User: The target is a DUF493 domain-containing protein from a Lentisphaerota bacterium, possibly just one domain of it. Where does my nanobody sit on it?

Target sequence: MIKLNMPDVTPGKPEIIFPTSWSYRAVVDAANGSVLENLNRILEKYGYQERFAAGNASSGQRYKSFHVTVQLPSRAVMNELGKALGEVEGVKFLL

Starting nanobody: EVQLVESGGGLVQPGGSLRLSCAASGRIYDPIVYAWFRQAPGQEREFVAGINWIYDLTLYADSVRGRFTNSRDNSKNTLYLQMNSLRAEDTAVYYCAAVRFEYDSSSGSEVLKFYWGQGTLVTVSS

A model of the two together, with the target as the first chain:
Amino acid sequence: MIKLNMPDVTPGKPEIIFPTSWSYRAVVDAANGSVLENLNRILEKYGYQERFAAGNASSGQRYKSFHVTVQLPSRAVMNELGKALGEVEGVKFLL
Amino acid sequence: EVQLVESGGGLVQPGGSLRLSCAASGRIYDPIVYAWFRQAPGQEREFVAGINWIYDLTLYADSVRGRFTNSRDNSKNTLYLQMNSLRAEDTAVYYCAAVRFEYDSSSGSEVLKFYWGQGTLVTVSS
Repeated sequence: MIKLNMPDVTPGKPEIIFPTSWSYRAVVDAANGSVLENLNRILEKYGYQERFAAGNASSGQRYKSFHVTVQLPSRAVMNELGKALGEVEGVKFLL
Repeated sequence: EVQLVESGGGLVQPGGSLRLSCAASGRIYDPIVYAWFRQAPGQEREFVAGINWIYDLTLYADSVRGRFTNSRDNSKNTLYLQMNSLRAEDTAVYYCAAVRFEYDSSSGSEVLKFYWGQGTLVTVSS
């Protein structure tokens, strides 16, 4: 029987104490112009006032990045928001 | 310094399967994404698949979704790419990558850094 109060420990994943401040970094193909607006819509949908800001270009300027720092209440919210952000069309990596 | 070594490439018929492995060694401080890229002759290197298992998130290029599976052994620094239903257009050199942000003193900010393996050739031909 899996107990609900067990630590959120998965082999090879960091242990994280919630609530926590967390930074998402979305890496996109530099040619894609609409990804920022769509990333910010996800934040709005989840009730966050923070918005993604542009980061530095990647090696060769093929990719660009956007980043945001938000307060997360749990692993479940971290994963759910992370999946939603990563599945935005044009996102190649979410870090 | 980090090193990535791919293996498992080879010649395979269309419709066949192949499994690539990528062994990571050296020091990578908390890499968040491991990925596969590929490069066909005369083409730019293109993203194939990436895994960020902090979020339980695996992303695939549209051209390989449903046919390729990217995974990582939780107890090892080894990344796998299972390639099924291979097609001639999958012919390429496949590269393993570790992707993270690193502080760059010359710019005074974080930059996106790729650590590349040497590549392994996959040829899909009759």

Advisor: It covers a strand surface that includes target W22, R25, F93 and L95, along with neighboring loops and the helix bearing M78 and G86. Nothing is measured in a lab: both the structures and the effects are computed predictions. Numbering is sequential along each chain, not an antibody scheme.

User: What is the expected binding outcome of N52→R + Y55→H + L112→I?

Advisor: In CDR2, N52 hydrogen-bonds to the target's L94 backbone, while Y55 hydrogen-bonds to target W22 and nestles among W22, Y24, M78, G82, L94 and L95. In CDR3, L112 touches target V27, S58 and Y63. Predicted binding is greatly diminished. No reliable pose emerges, so contacts cannot show which substitution is responsible.

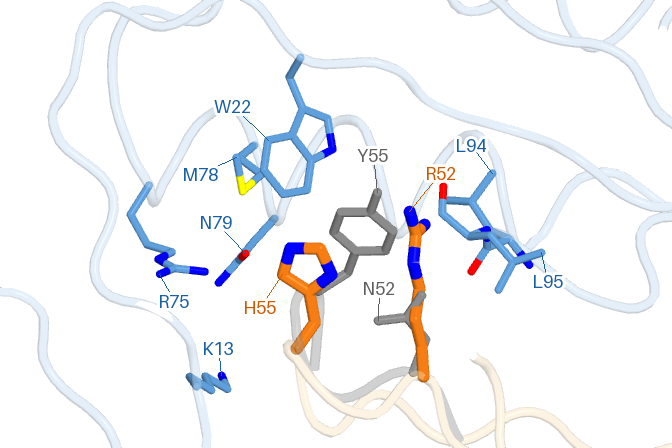
Y55→H and N52→R, overlaid on the parent's pose near target W22, M78 and L94, with old side chains gray, new ones orange and target residues blue. Only one of the repeated predictions is pictured each time, with dashes for its possible hydrogen bonds; the description keeps to bonds found in a majority of the models.

User: Is V33→G + Y55→N + F101→I deleterious to binding?

Advisor: V33 in CDR1 rests on target F93 and L95, Y55 fills its pocket, and F101 in CDR3 covers target R25, V27, S65 and L95. The variant is predicted to be deleterious. The pose moves, and the new residues only graze target L95, N79 and R25, respectively. Shrinking three side chains probably leaves too little buried surface.

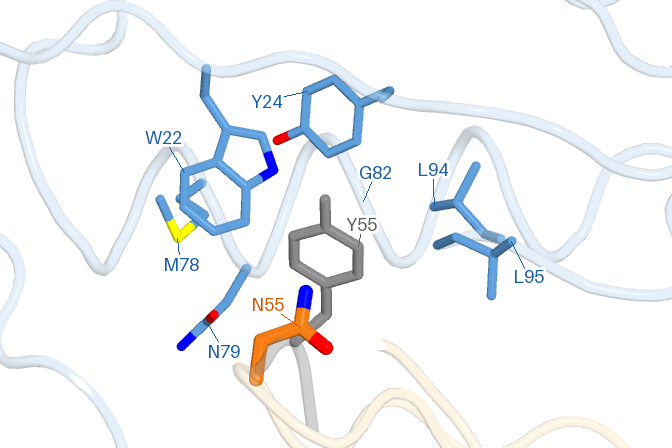
Y55→N near target W22, Y24 and N79.

User: Should I prioritize L59→Q when choosing which binders to make?

Advisor: L59 in CDR2 lies against target G86. Deprioritize this variant; predicted binding falls. Glutamine hydrogen-bonds to the G86 backbone, but binder F101 loses target V27. The new bond may not repay the cost of stripping water from an amide.

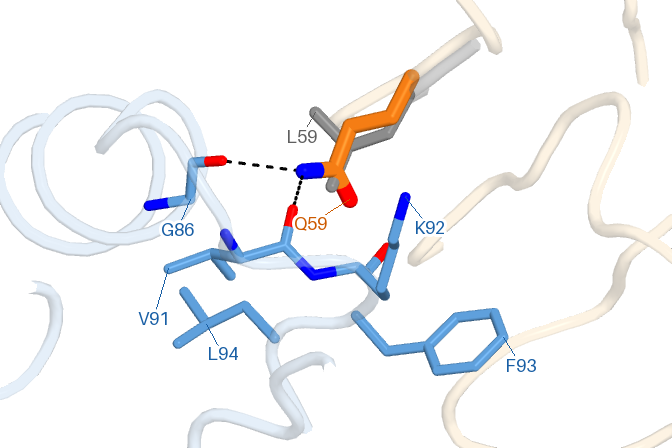
L59→Q near target G86, K92 and F93.

User: Would A35→L + Y55→R + F101→N bind any differently from the parent sequence?

Advisor: A35 in CDR1 only brushes target F93, whereas binder Y55 and F101 make broad contacts around target W22 and R25, respectively. The variant is expected to bind far more weakly. Its placement is uncertain; losing both aromatic rings is a plausible cause, as is crowding from leucine.

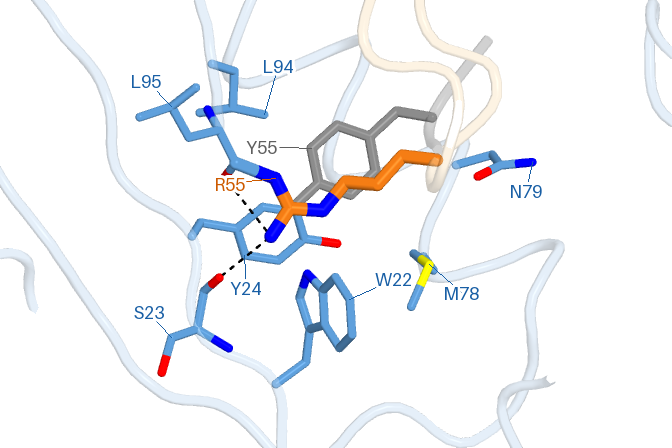
Y55→R near target W22, Y24 and M78.

User: What outcome is expected for Y55→R + L59→Y?

Advisor: Binder Y55 sits between the target's strands and helix, and L59 meets target G86. Modelled binding drops sharply, again without a dependable pose. A charge probably suits the largely nonpolar pocket poorly, though the arginine is not tested alone.

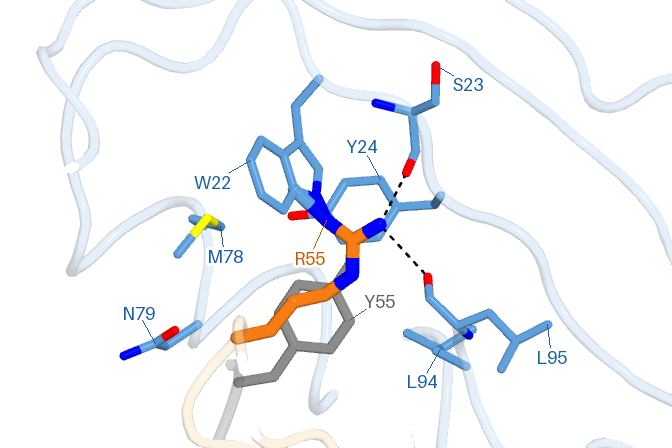
Y55→R near target M78, L94 and L95.

User: Would Y55→L + D56→W harm binding?

Advisor: Binder Y55 supplies the hydrogen bond to target W22, and its neighbor D56 forms a salt bridge with target K13. The pair is predicted to be harmful. In a shifted pose, leucine still touches target W22, Y24, M78 and L94, and tryptophan leans on target R75. Both polar links disappear, and nonpolar contact apparently does not compensate.

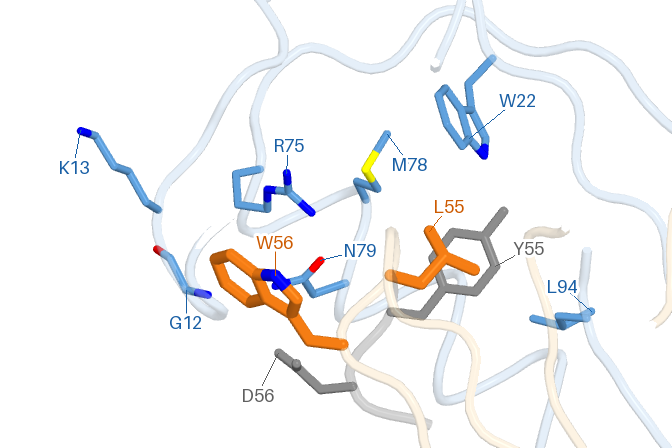
Y55→L + D56→W near target K13, W22 and R75.

User: Is F101→D worth prioritizing?

Advisor: Binder F101 spans target R25, V27, S65 and L95. Give this one low priority, as computed binding falls. Aspartate forms a salt bridge with R25 but gives up the other three partners, and the pose moves. This patch seems to value nonpolar coverage above charge pairing.

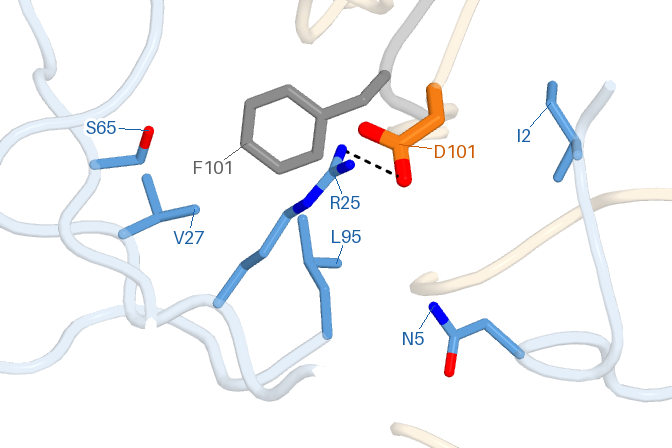
F101→D near target R25, V27 and L95.

User: Would I54→M change how well the nanobody binds?

Advisor: I54 in CDR2 contacts target P14 and W22. The variant is predicted to bind more strongly and becomes the parent sequence. Methionine keeps both partners and adds target M78, probably because its longer, unbranched chain reaches further into this hydrophobic patch.

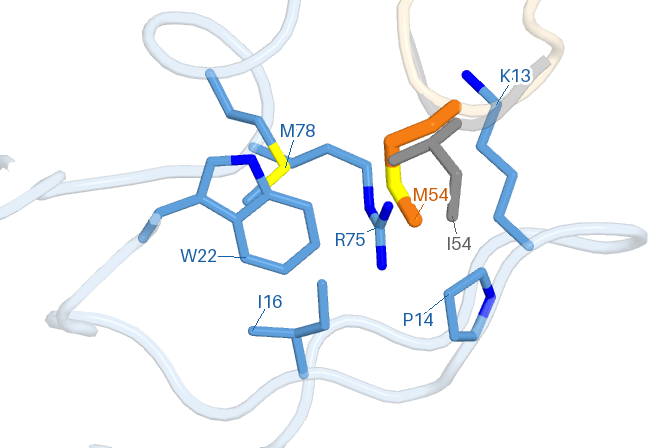
I54→M near target P14, W22 and M78.

User: What should I expect from M54→L + S109→R?

Advisor: Binder M54 touches target P14, W22 and M78, and S109 in CDR3 hydrogen-bonds to target N56. Predicted binding is about unchanged, so the parent sequence stays. Leucine reaches the same three residues, and arginine both bonds to and rests against N56. Those preserved contacts may explain the tie, although binder Y55 loses a hydrogen bond that this parent makes to the target's L95 backbone.

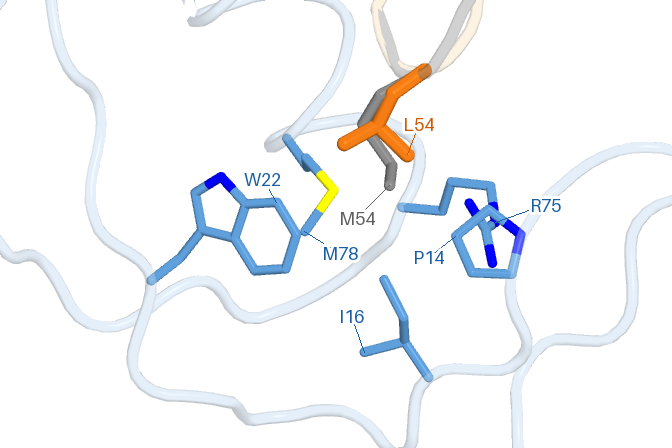
M54→L near target P14, W22 and M78.

User: Is M54→S + F101→Y deleterious?

Advisor: Binder M54 occupies the patch beside target W22, and F101 lies across the strands around target R25. The prediction is strongly deleterious. Serine makes no lasting contact, while tyrosine touches target R25 and L95 and hydrogen-bonds to S65. The pose changes, and binder L112 loses target Y63. Vacating the hydrophobic patch is a likely cause, but the tyrosine may contribute.

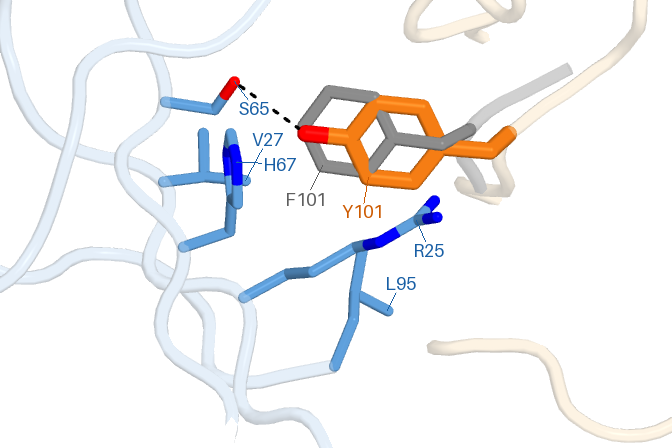
F101→Y near target R25, S65 and L95.

User: Should L57→G be a priority?

Advisor: L57 in CDR2 lies along the target helix at K83 and G86. Deprioritize it; expected binding falls steeply. Glycine holds no stable contact, and binder Y55 loses both its packing and its hydrogen bond with target L95. Leucine may brace the loop as well as cover the helix, whereas glycine adds flexibility.

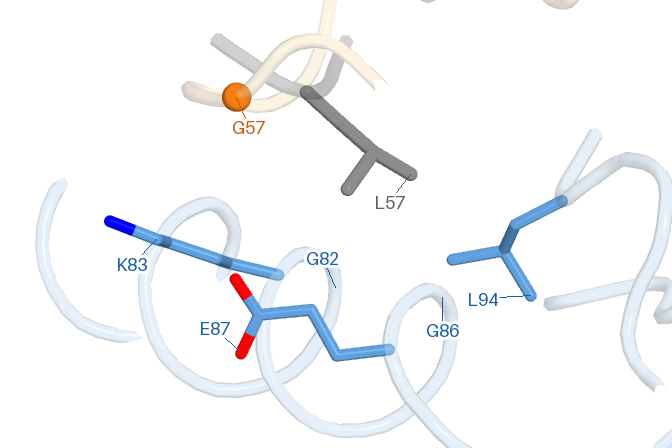
L57→G near target K83, G86 and L94.

User: Would P31→R + I32→D bind differently from the parent sequence?

Advisor: In CDR1, P31 rests on target L95, which I32 only skims. Modelled binding is stronger, and both substitutions are carried forward. Arginine lies against target W22 and hydrogen-bonds to the backbones of S23 and L95, while aspartate has no persistent partner. Binder W53 also gains a bond to the target's G12 backbone. The added bonds plausibly outweigh repulsion between the arginine and nearby target R25, though neither substitution is tested alone.

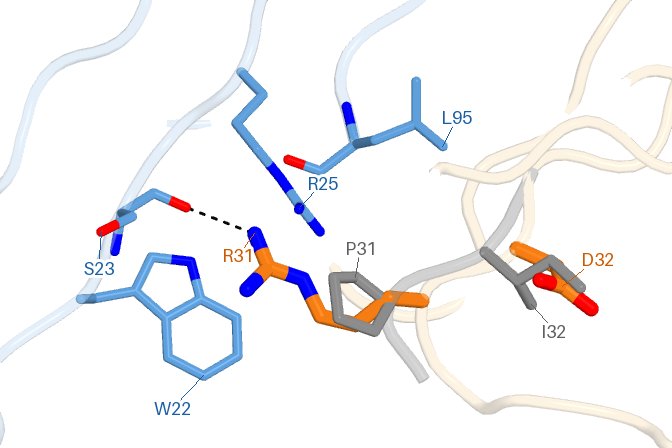
P31→R + I32→D near target W22, S23, R25 and L95.

User: What is the likely outcome of V33→A + Y34→L + M54→W?

Advisor: Binder V33 touches target F93 and L95, Y34 has no consistent contact, and M54 meets target P14, W22 and M78. Predicted binding improves, making this the parent sequence. Tryptophan adds target I16, alanine keeps only F93, and leucine stays out of steady contact. Binder A35 and F47 pick up target F93 and K92, respectively, while binder W53 loses its bonds to target G12 and K13. Fuller coverage of the hydrophobic patch may help, but the credit belongs to the set.

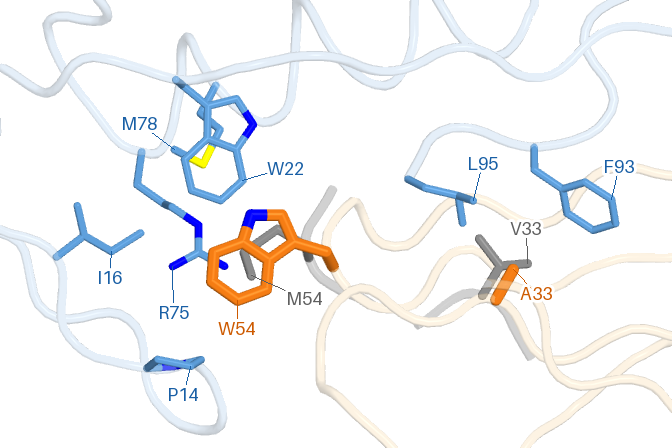
M54→W and V33→A near target P14, I16, W22 and F93.

User: Is R31→P + D32→I + W54→I detrimental?

Advisor: Binder R31 bonds to the target backbone at S23 and L95, D32 grazes target L95, and W54 covers target P14, I16, W22 and M78. Restoring the starting residues is predicted to be highly detrimental. Proline has no steady partner, I32 just brushes L95, and I54 retains only W22. Binder Y55 gains some packing, apparently too little to replace the lost bonds and coverage.

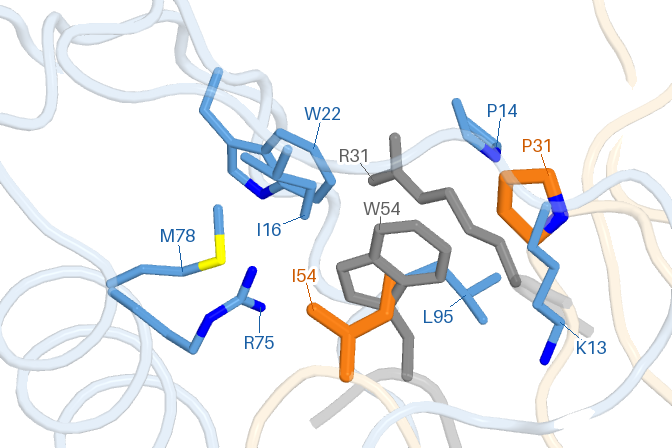
W54→I and R31→P near target P14, I16, W22 and L95.

User: Should I put F101→D + S109→I + F114→Y high on my list?

Advisor: In CDR3, F101 now spans target R25, V27, S65, H67 and L95, S109 bonds to target N56, and F114 touches target Y63 and F93. Move it down; predicted binding falls. Aspartate pairs with target R25, but binder E110 loses its own salt bridge there. Isoleucine lets go of N56, and tyrosine keeps only F93. The variant seems to trade one salt bridge for another while shedding packing.

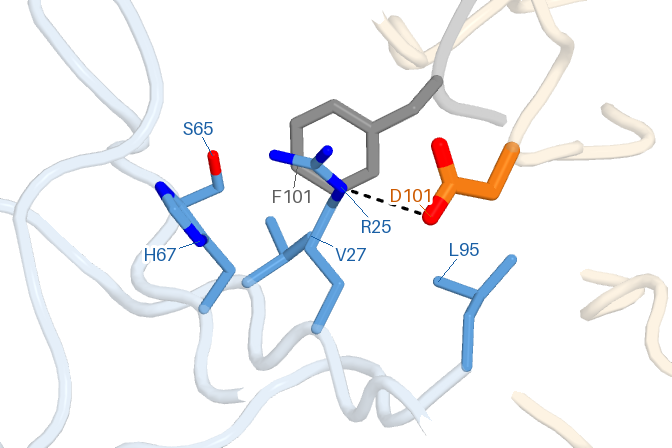
F101→D near target R25, V27 and H67.

User: Would F101→L make any difference to binding?

Advisor: Binder F101 covers that same patch, from target R25 across to H67 and L95. Essentially no difference is predicted, and the parent sequence stays. Leucine keeps only R25 and L95, suggesting that nonpolar contact with those two can suffice without a ring.

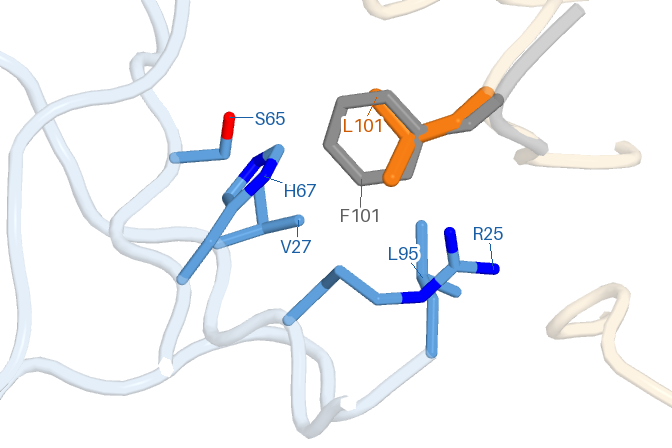
F101→L near target R25, V27 and L95.

User: Which design comes out best overall?

Advisor: The one carrying P31→R + I32→D + V33→A + Y34→L + I54→W. It is predicted to bind far better than the starting nanobody, with a confidently modelled interface.

Final sequence: EVQLVESGGGLVQPGGSLRLSCAASGRIYDRDALAWFRQAPGQEREFVAGINWWYDLTLYADSVRGRFTNSRDNSKNTLYLQMNSLRAEDTAVYYCAAVRFEYDSSSGSEVLKFYWGQGTLVTVSS

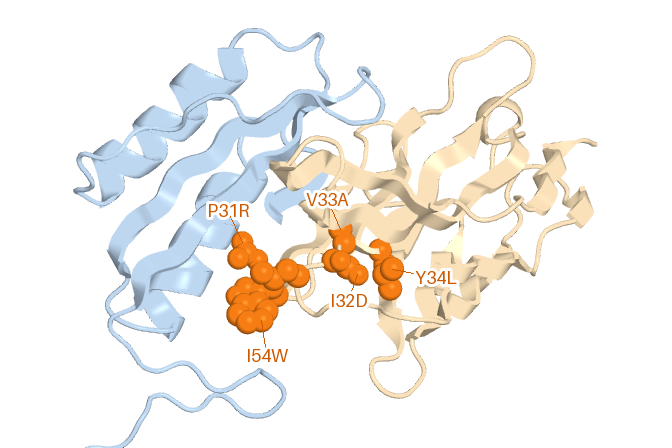
The whole final complex, with the target pale blue, the binder pale orange and side chains that differ from the start as orange spheres.

User: What does this target want from a binder?

Advisor: The predictions favor a hydrophobic CDR2 flanked by polar links. Binder position 54 suits a nonpolar side chain that reaches target M78 as well as P14 and W22: methionine, leucine or, in the best design, tryptophan. They also favor keeping Y55 in its pocket, L57 and L59 against the helix, and D56 paired with target K13. Every variant replacing Y55 fares worse, though each has other substitutions too.

In CDR1, they favor R31, which bonds to the target backbone, together with D32; A33 and L34 are supported only alongside W54. Binder F37, F47, V99 and F114 surround target F93 in the best model, and position 101 suits phenylalanine or leucine against target R25 and L95.

They argue against glycine at 57, glutamine at 59, aspartate at 101 and, less directly, serine at 54. At 59 and 101, trading nonpolar packing for a new hydrogen bond or salt bridge lowers predicted binding.